Student: The target is a capsid protein from Caudoviricetes, possibly just one domain of it: MAESYGLNFNLAMTTNEDGVVDFGVHVTDSDGLDLDHKASGKDAMKVIDELTSTLTRELMTVSNGRKQKKDKEQAEKIKKEREERAAKLADLKSQAEKIKKQIEEIEKDTKDTKTVRTSRPSYESLLDQDFARLLKLFS

The starting minibinder is: MKEEIFDYFLRKILEEIFPGLLAAFFKKDENKKIVKALARSFRKFSKDAAEVFKRVKDGNHIELSISIVFNPESTKKFKFEVKDDSE

Computed backbone of the complex, before any changes:
Amino acid sequence: MAESYGLNFNLAMTTNEDGVVDFGVHVTDSDGLDLDHKASGKDAMKVIDELTSTLTRELMTVSNGRKQKKDKEQAEKIKKEREERAAKLADLKSQAEKIKKQIEEIEKDTKDTKTVRTSRPSYESLLDQDFARLLKLFS
Amino acid sequence: MKEEIFDYFLRKILEEIFPGLLAAFFKKDENKKIVKALARSFRKFSKDAAEVFKRVKDGNHIELSISIVFNPESTKKFKFEVKDDSE
Repeated sequence: MAESYGLNFNLAMTTNEDGVVDFGVHVTDSDGLDLDHKASGKDAMKVIDELTSTLTRELMTVSNGRKQKKDKEQAEKIKKEREERAAKLADLKSQAEKIKKQIEEIEKDTKDTKTVRTSRPSYESLLDQDFARLLKLFS
Repeated sequence: MKEEIFDYFLRKILEEIFPGLLAAFFKKDENKKIVKALARSFRKFSKDAAEVFKRVKDGNHIELSISIVFNPESTKKFKFEVKDDSE
């Protein structure tokens, strides 16, 4: 709807000397529609009814084709959006897994540090080592 | 007679063909506005066309062109022309 749209009907009728009436309908639009139909006969109302019936069928065919094209384009757009969302989800899951592993490594290092501190010699034990060194120096 | 035949032709086009075209190419809400505008314009055109047909003496060929232009930035336009000597 952002662009202008044009539609044209050209209706023609010619009456001939032999009582035959010629009818023409030419329908065009800005989107490539171009239907040009002619019919002739002595029973003008019957010819008109047959001509308009043919036009109706052809216009419905064009309308259905344009709708199918629009539906196809929309389905393809939705498919691309779903693929993009799936890719983003997969990436976020990968990032979350990496973060989870980083947290586990930090927690493991924290536990190992606490375990080493818990199993480290007590204050008394560390002072004993220092005293041993000092005694060696005064000796 | 010729006028009655062409009027029947025109009525079939406007009543049977036009609604299908408008439904195919425009949103439902826009179709209602377009149909109302066409009906209003058609009533005016019918009166004008009848006056033109009274003056057409060469009655073996009648041609009518209906042009509809829709512009999203401006009002809708309808143009009806009668040709009395197109060949």

Tutor: All structures and binding effects here are computed predictions rather than laboratory measurements.

Student: In the binder's first helix, K12 touches target I48 and forms a salt bridge with D49, while L21 contacts target L7, F9 and L59. Could K12R+L21V boost binding?

Tutor: No, predicted binding stays level. R12 keeps those contacts and adds a hydrogen bond to target T52, while the shorter V21 retains only L59. The changes may offset each other.

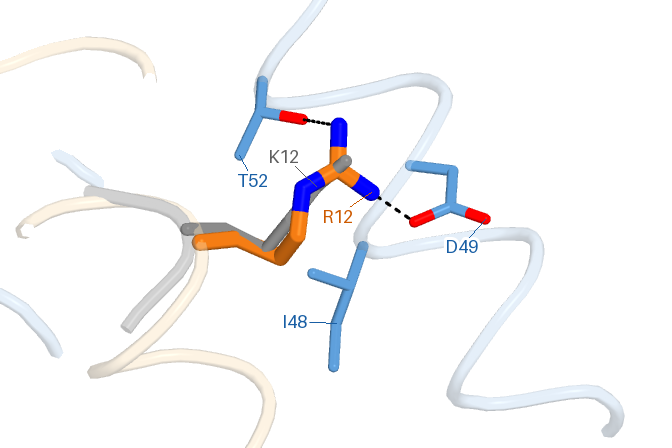
K12R beside target I48, D49 and T52, with the old side chain gray, the new one orange and target residues blue. Each close-up shows one of several predicted models, with close polar atoms joined by dashes; the text counts only contacts that most of the models share.

Student: Binder loop residue P72 rests against target M1, A2 and E3. Does P72V show enhanced affinity over the parent?

Tutor: No, predicted affinity is comparable. V72 touches only E3, but unlike proline it can donate a backbone hydrogen bond, and its new bond to E3 may compensate.

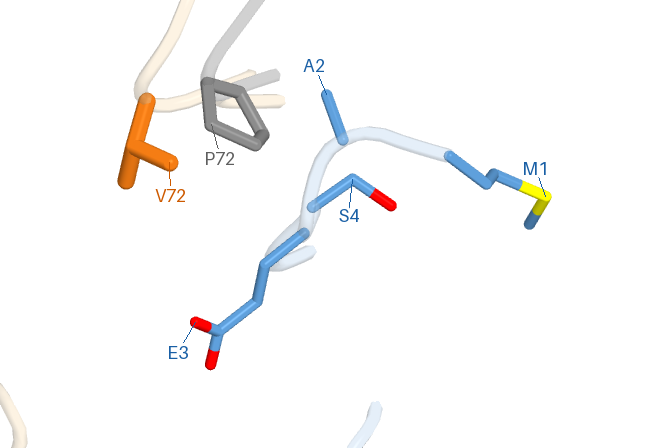
P72V beside target M1, A2, E3 and S4.

Student: H61, in the binder's first strand, hydrogen-bonds to target T14. Explain what H61F does.

Tutor: It impairs predicted binding. F61 touches target A12, but its ring cannot make the hydrogen bond, which probably matters here. Binder I13, I17 and I66 also lose contacts.

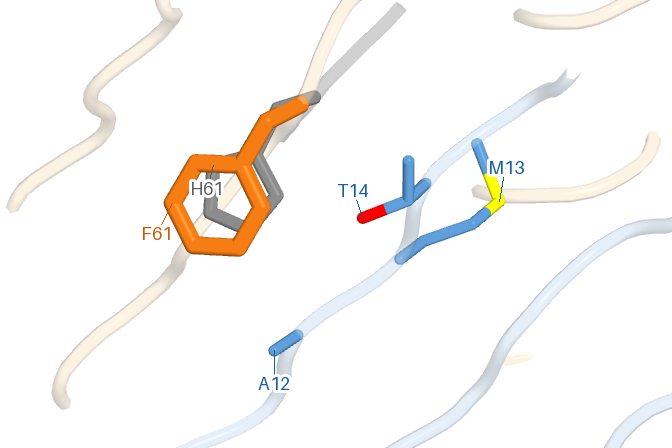
H61F beside target A12, M13 and T14.

Student: Binder N71 touches target S4, and P72 meets the target's first three residues. Which direction does binding move with N71D+P72A?

Tutor: It stays flat in the prediction. D71 still touches S4, while A72 makes no lasting contact, suggesting that proline's packing contributes little in this parent.

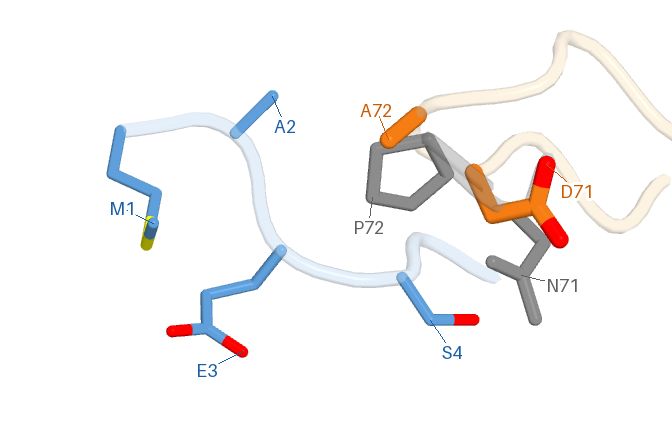
N71D+P72A beside target M1, A2, E3 and S4.

Student: Binder helix residue F25 lies against target Y5 and R66. If I drop F25Y from the panel, would I miss a better binder?

Tutor: No, it is predicted to bind about the same. Y25 keeps Y5 and hydrogen-bonds to R66, but binder L21 and N71 each lose a contact, perhaps cancelling any benefit.

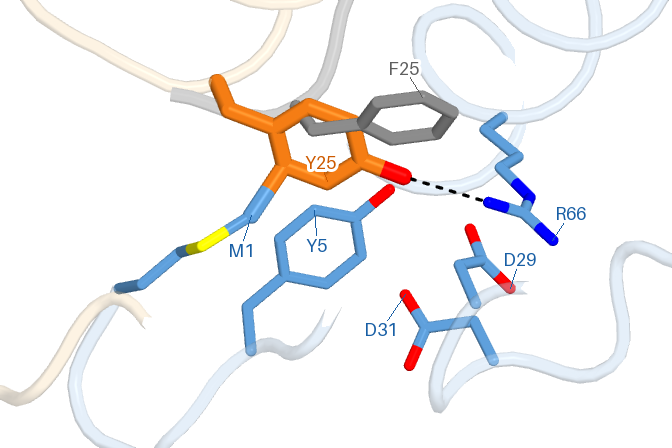
F25Y beside target M1, Y5, D29, D31 and R66.

Student: Binder strand residue F70 pairs its backbone with target Y5. Say we engineer in F70I: gain, loss or no real change?

Tutor: No real change is predicted. Binder N71 loses target S4, but I70 keeps the backbone bond, which may be enough in this parent.

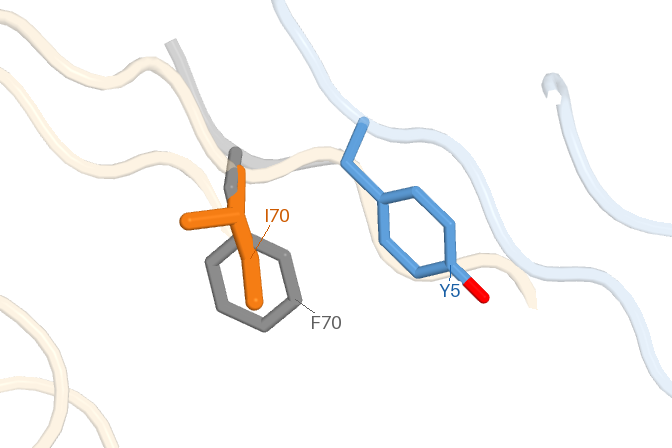
F70I beside target Y5.

Student: Binder helix residue I5 contacts target M13, F23 and A44. In the binder's strand, L64 touches target L11 and bonds to its backbone. Could I5L+L64F boost binding?

Tutor: No, it is predicted to reduce binding. L5 trades M13 and F23 for M45, and F64 keeps only the backbone bond. Both remain hydrophobic, so shape may be the problem, though either could be responsible.

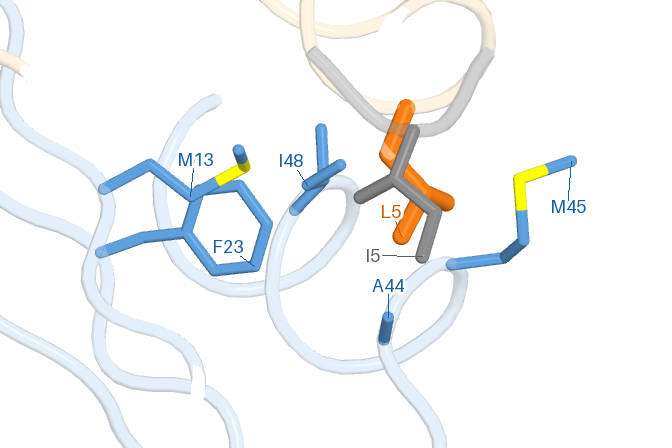
I5L beside target M13, F23, A44, M45 and I48.

Student: Binder helix residue E4 grazes target M45, and strand residue I62 pairs its backbone with target M13. Does E4S+I62F improve on the parent's affinity?

Tutor: No, predicted affinity is greatly diminished. S4 makes no persistent contact. F62 keeps the bond and leans against M13, while binder K2, F6 and F9 lose target T15, M13 and L51, respectively. The ring may crowd the helix away, but its effect is not separated from E4S.

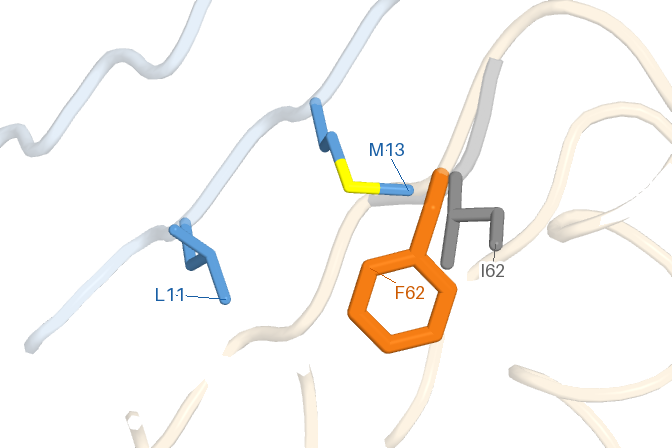
I62F beside target L11 and M13.

Student: Binder helix residue I13 sits against target F9, L11, V25 and T52. Explain what I13Y does.

Tutor: It leaves predicted binding unchanged. Y13 trades target F9 for L55 and hydrogen-bonds to T52, while binder F9 loses V25. The ring seems to fit by rearranging contacts, without net benefit.

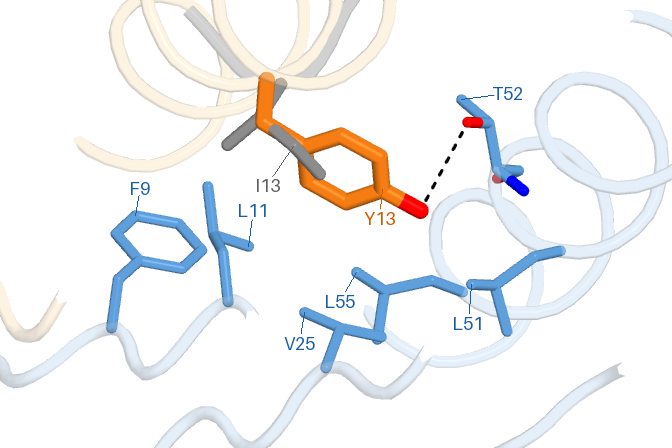
I13Y beside target F9, L11, V25, L51, T52 and L55.

Student: Binder helix residues P19 and G20 have no lasting target contacts. Which direction does binding move with P19K+G20F?

Tutor: Upward, by prediction, and this mutant becomes the parent. K19 stays clear of the target, but F20 reaches target L7, L33, L59, V62 and S63. It plausibly fills a largely hydrophobic patch that glycine leaves empty. Replacing proline and glycine may also steady the helix, so neither mutation earns sole credit.

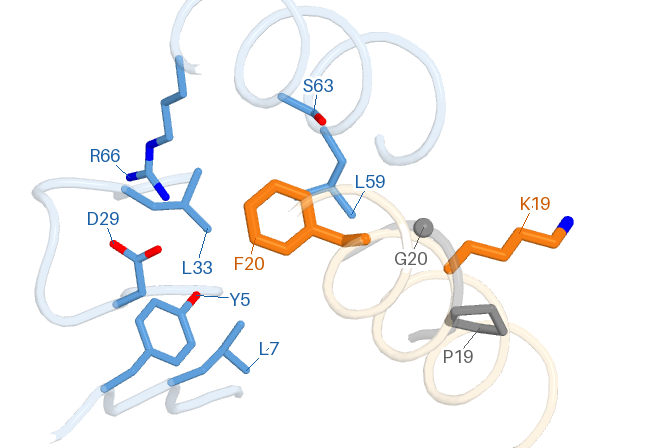
P19K+G20F beside target Y5, L7, D29, L33, L59, S63 and R66.

Student: Binder helix residue F9 contacts target L11, F23, I48 and L51, and strand residue S67 hydrogen-bonds to target N8. Would skipping F9W+S67N mean missing a better binder?

Tutor: No, expected binding is about the same. W9 adds target G24 and V25, but binder I13 loses V25 and L55, and N67 only brushes target L7 and N8. Gains and losses may balance.

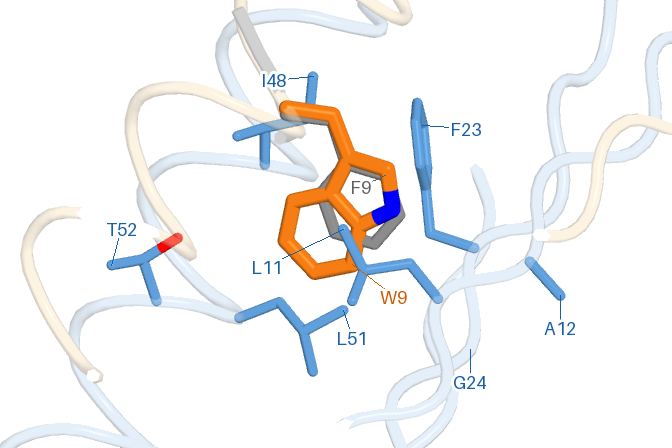
F9W beside target L11, A12, F23, G24, I48, L51 and T52.

Student: Binder helix residue Y8 touches target M45, I48 and D49, hydrogen-bonding to the last. Binder strand residue I66 touches target F9 and pairs with its backbone. With Y8F+I66V, is it gain, loss or no real change?

Tutor: No real change is expected. F8 keeps M45 and I48 but loses D49, and V66 preserves isoleucine's contacts. The tyrosine hydroxyl appears dispensable.

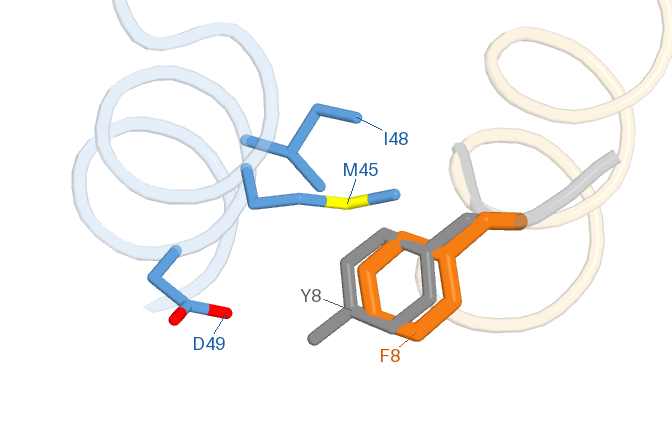
Y8F beside target M45, I48 and D49.

Student: Binder I13 now contacts target F9, L11, V25 and L55. Could I13T boost binding?

Tutor: No, modelled binding stays level. The smaller, more polar T13 keeps only F9 and L11. Together with I13Y, this suggests a tolerant position.

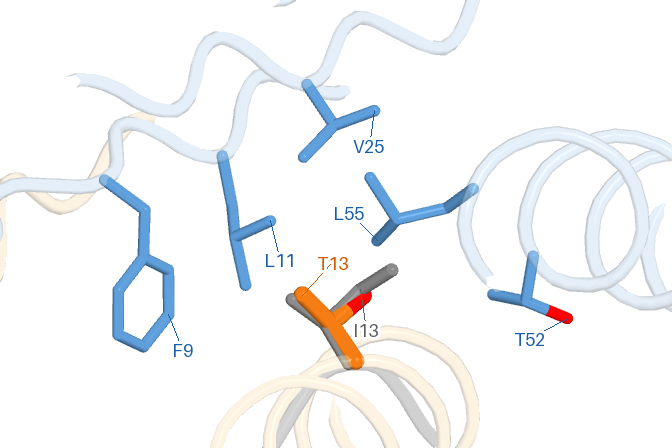
I13T beside target F9, L11, V25, T52 and L55.

Student: Binder loop residue K28 has no regular partner on the target. Does K28R show enhanced affinity?

Tutor: Yes, predicted affinity is enhanced, and this mutant becomes the parent. R28 has no regular partner either. Binder P72 shifts from target Y5 to A2, E3 and S4, but the contacts don't clearly explain the gain.

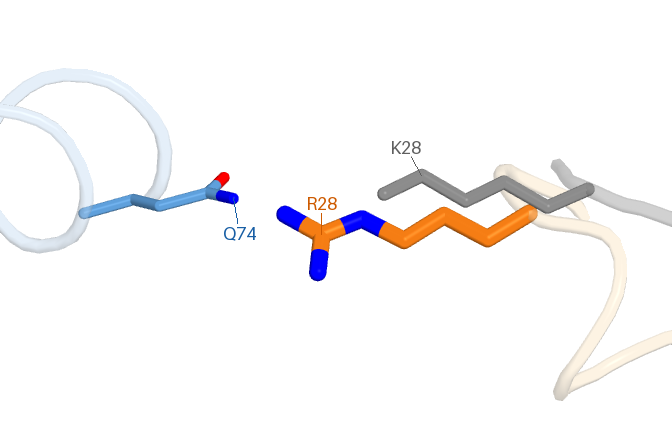
K28R with target Q74.

Student: In this parent, binder F70 both rests against target Y5 and bonds to its backbone. Explain what F70I does here.

Tutor: It impairs predicted binding. I70 keeps both interactions, though binder P72 loses target S4. The contacts say little about why, but a mutation that is neutral in one parent can evidently be costly in another.

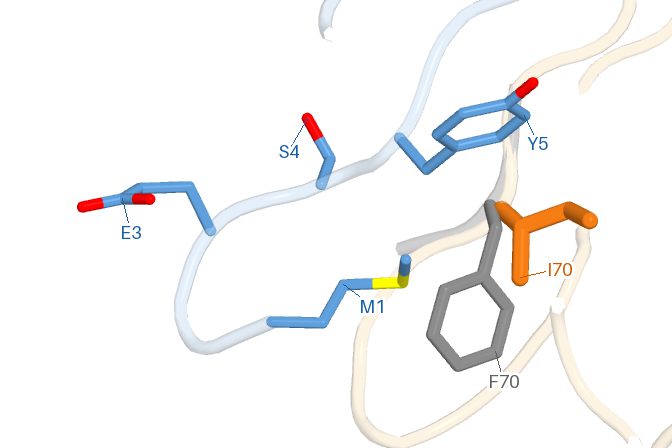
F70I beside target M1, E3, S4 and Y5.

Student: Binder I62 and F70 pair with the backbones of target M13 and Y5, and F70 also touches Y5's side chain. Which way does binding move with I62K+F70I?

Tutor: Downward, in the prediction. Both backbone bonds survive and K62 touches M13, but I70 stops packing against Y5, and binder K12 loses its salt bridge to target D49. F70I alone is already unfavorable, so this says little about lysine.

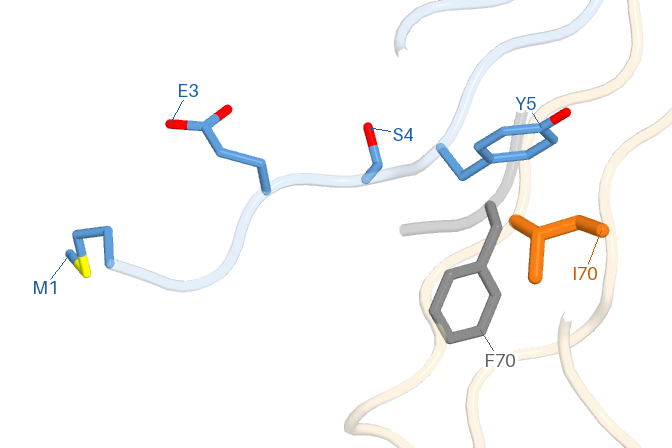
F70I beside target M1, E3, S4 and Y5.

Student: Then take I62K alone, at that backbone pairing with target M13. Would leaving it out mean missing a better binder?

Tutor: No, drop it; predicted binding declines. K62 keeps the bond and touches M13, but binder N60 loses a backbone hydrogen bond to target T15, and P72 loses target A2 and E3. A compact, beta-branched residue may support this strand better than a long, charged one, which would also fit the I62F mutant.

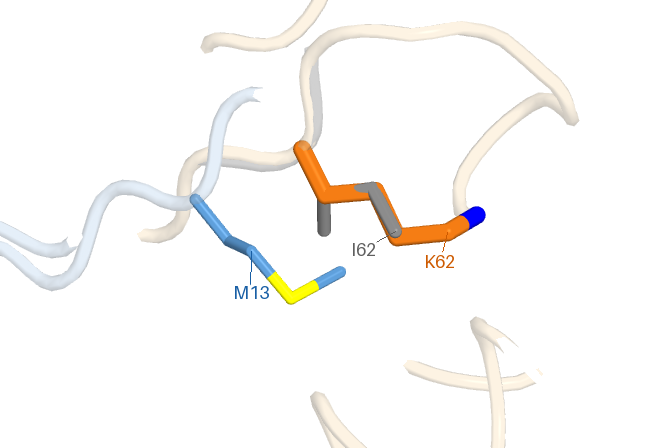
I62K beside target M13.

Student: Binder L64 makes backbone hydrogen bonds with target N10 and L11, while loop residue K77 has no stable contact. Say we introduce L64A+K77E: gain, loss or no real change?

Tutor: A predicted loss. A64 keeps both bonds and E77 stays off the target, while binder Y8 and P72 lose contacts. Leucine's size may suit position 64, since the L64F mutant also declines, but each carries a second mutation.

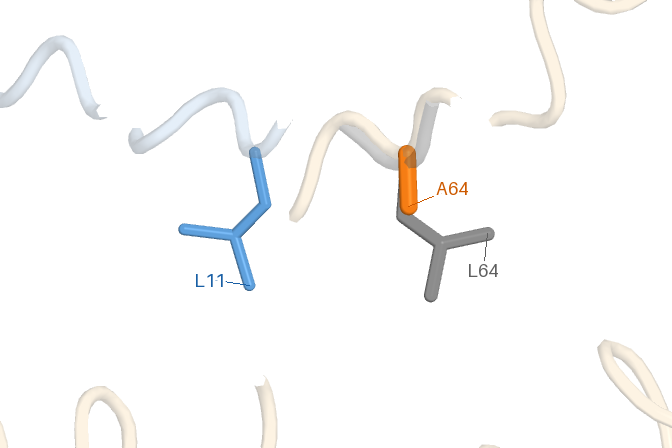
L64A beside target L11.

Student: Binder loop residue D58 makes no sustained contact, and I66 both touches target F9 and pairs with its backbone. Could D58S+I66L boost binding?

Tutor: No, it is expected to reduce binding. S58 stays off the target and L66 keeps the F9 contacts, but binder K12 loses its salt bridge to target D49. Beta-branching may matter at 66, where valine is tolerated, though D58S could be the cause.

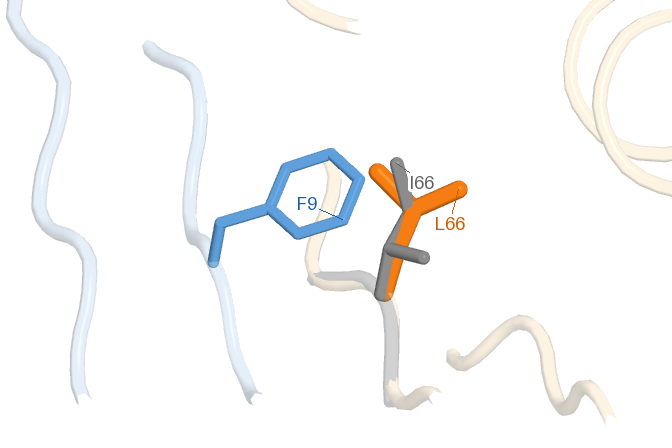
I66L beside target F9.

Student: Which design is best overall?

Tutor: The one carrying P19K+G20F+K28R. It is predicted to bind far better than the start, with a confidently modelled interface: MKEEIFDYFLRKILEEIFKFLLAAFFKRDENKKIVKALARSFRKFSKDAAEVFKRVKDGNHIELSISIVFNPESTKKFKFEVKDDSE

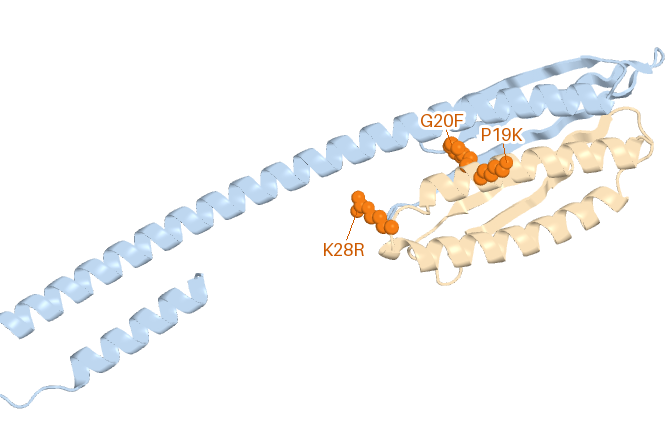
The final complex, with the target pale blue, the binder pale orange and the side chains that differ from the start as orange spheres.

Student: What does this target want from a binder?

Tutor: The predictions favor a strand and a helix working together. Binder residues 60 to 70 pair backbones with the target from T15 back to Y5. That strand does best with hydrogen-bonding H61, compact I62, medium-sized hydrophobic L64, isoleucine or valine at 66, and aromatic F70.

Along the helix, they favor hydrophobic I5, F6 and I17 and aromatic rings at 8 and 9, covering target F9, L11, M13, F23 and I48, with a positive residue at 12 facing target D49. Position 13 is forgiving. The improvements come from F20, over target L7, L33, L59 and V62, together with K19, and from R28, for unclear reasons.

The predictions argue against H61F, I62K and, in the final design, F70I. They also disfavor the mutants containing I62F, I5L, L64F, L64A or I66L, although each has a second mutation that may share the blame.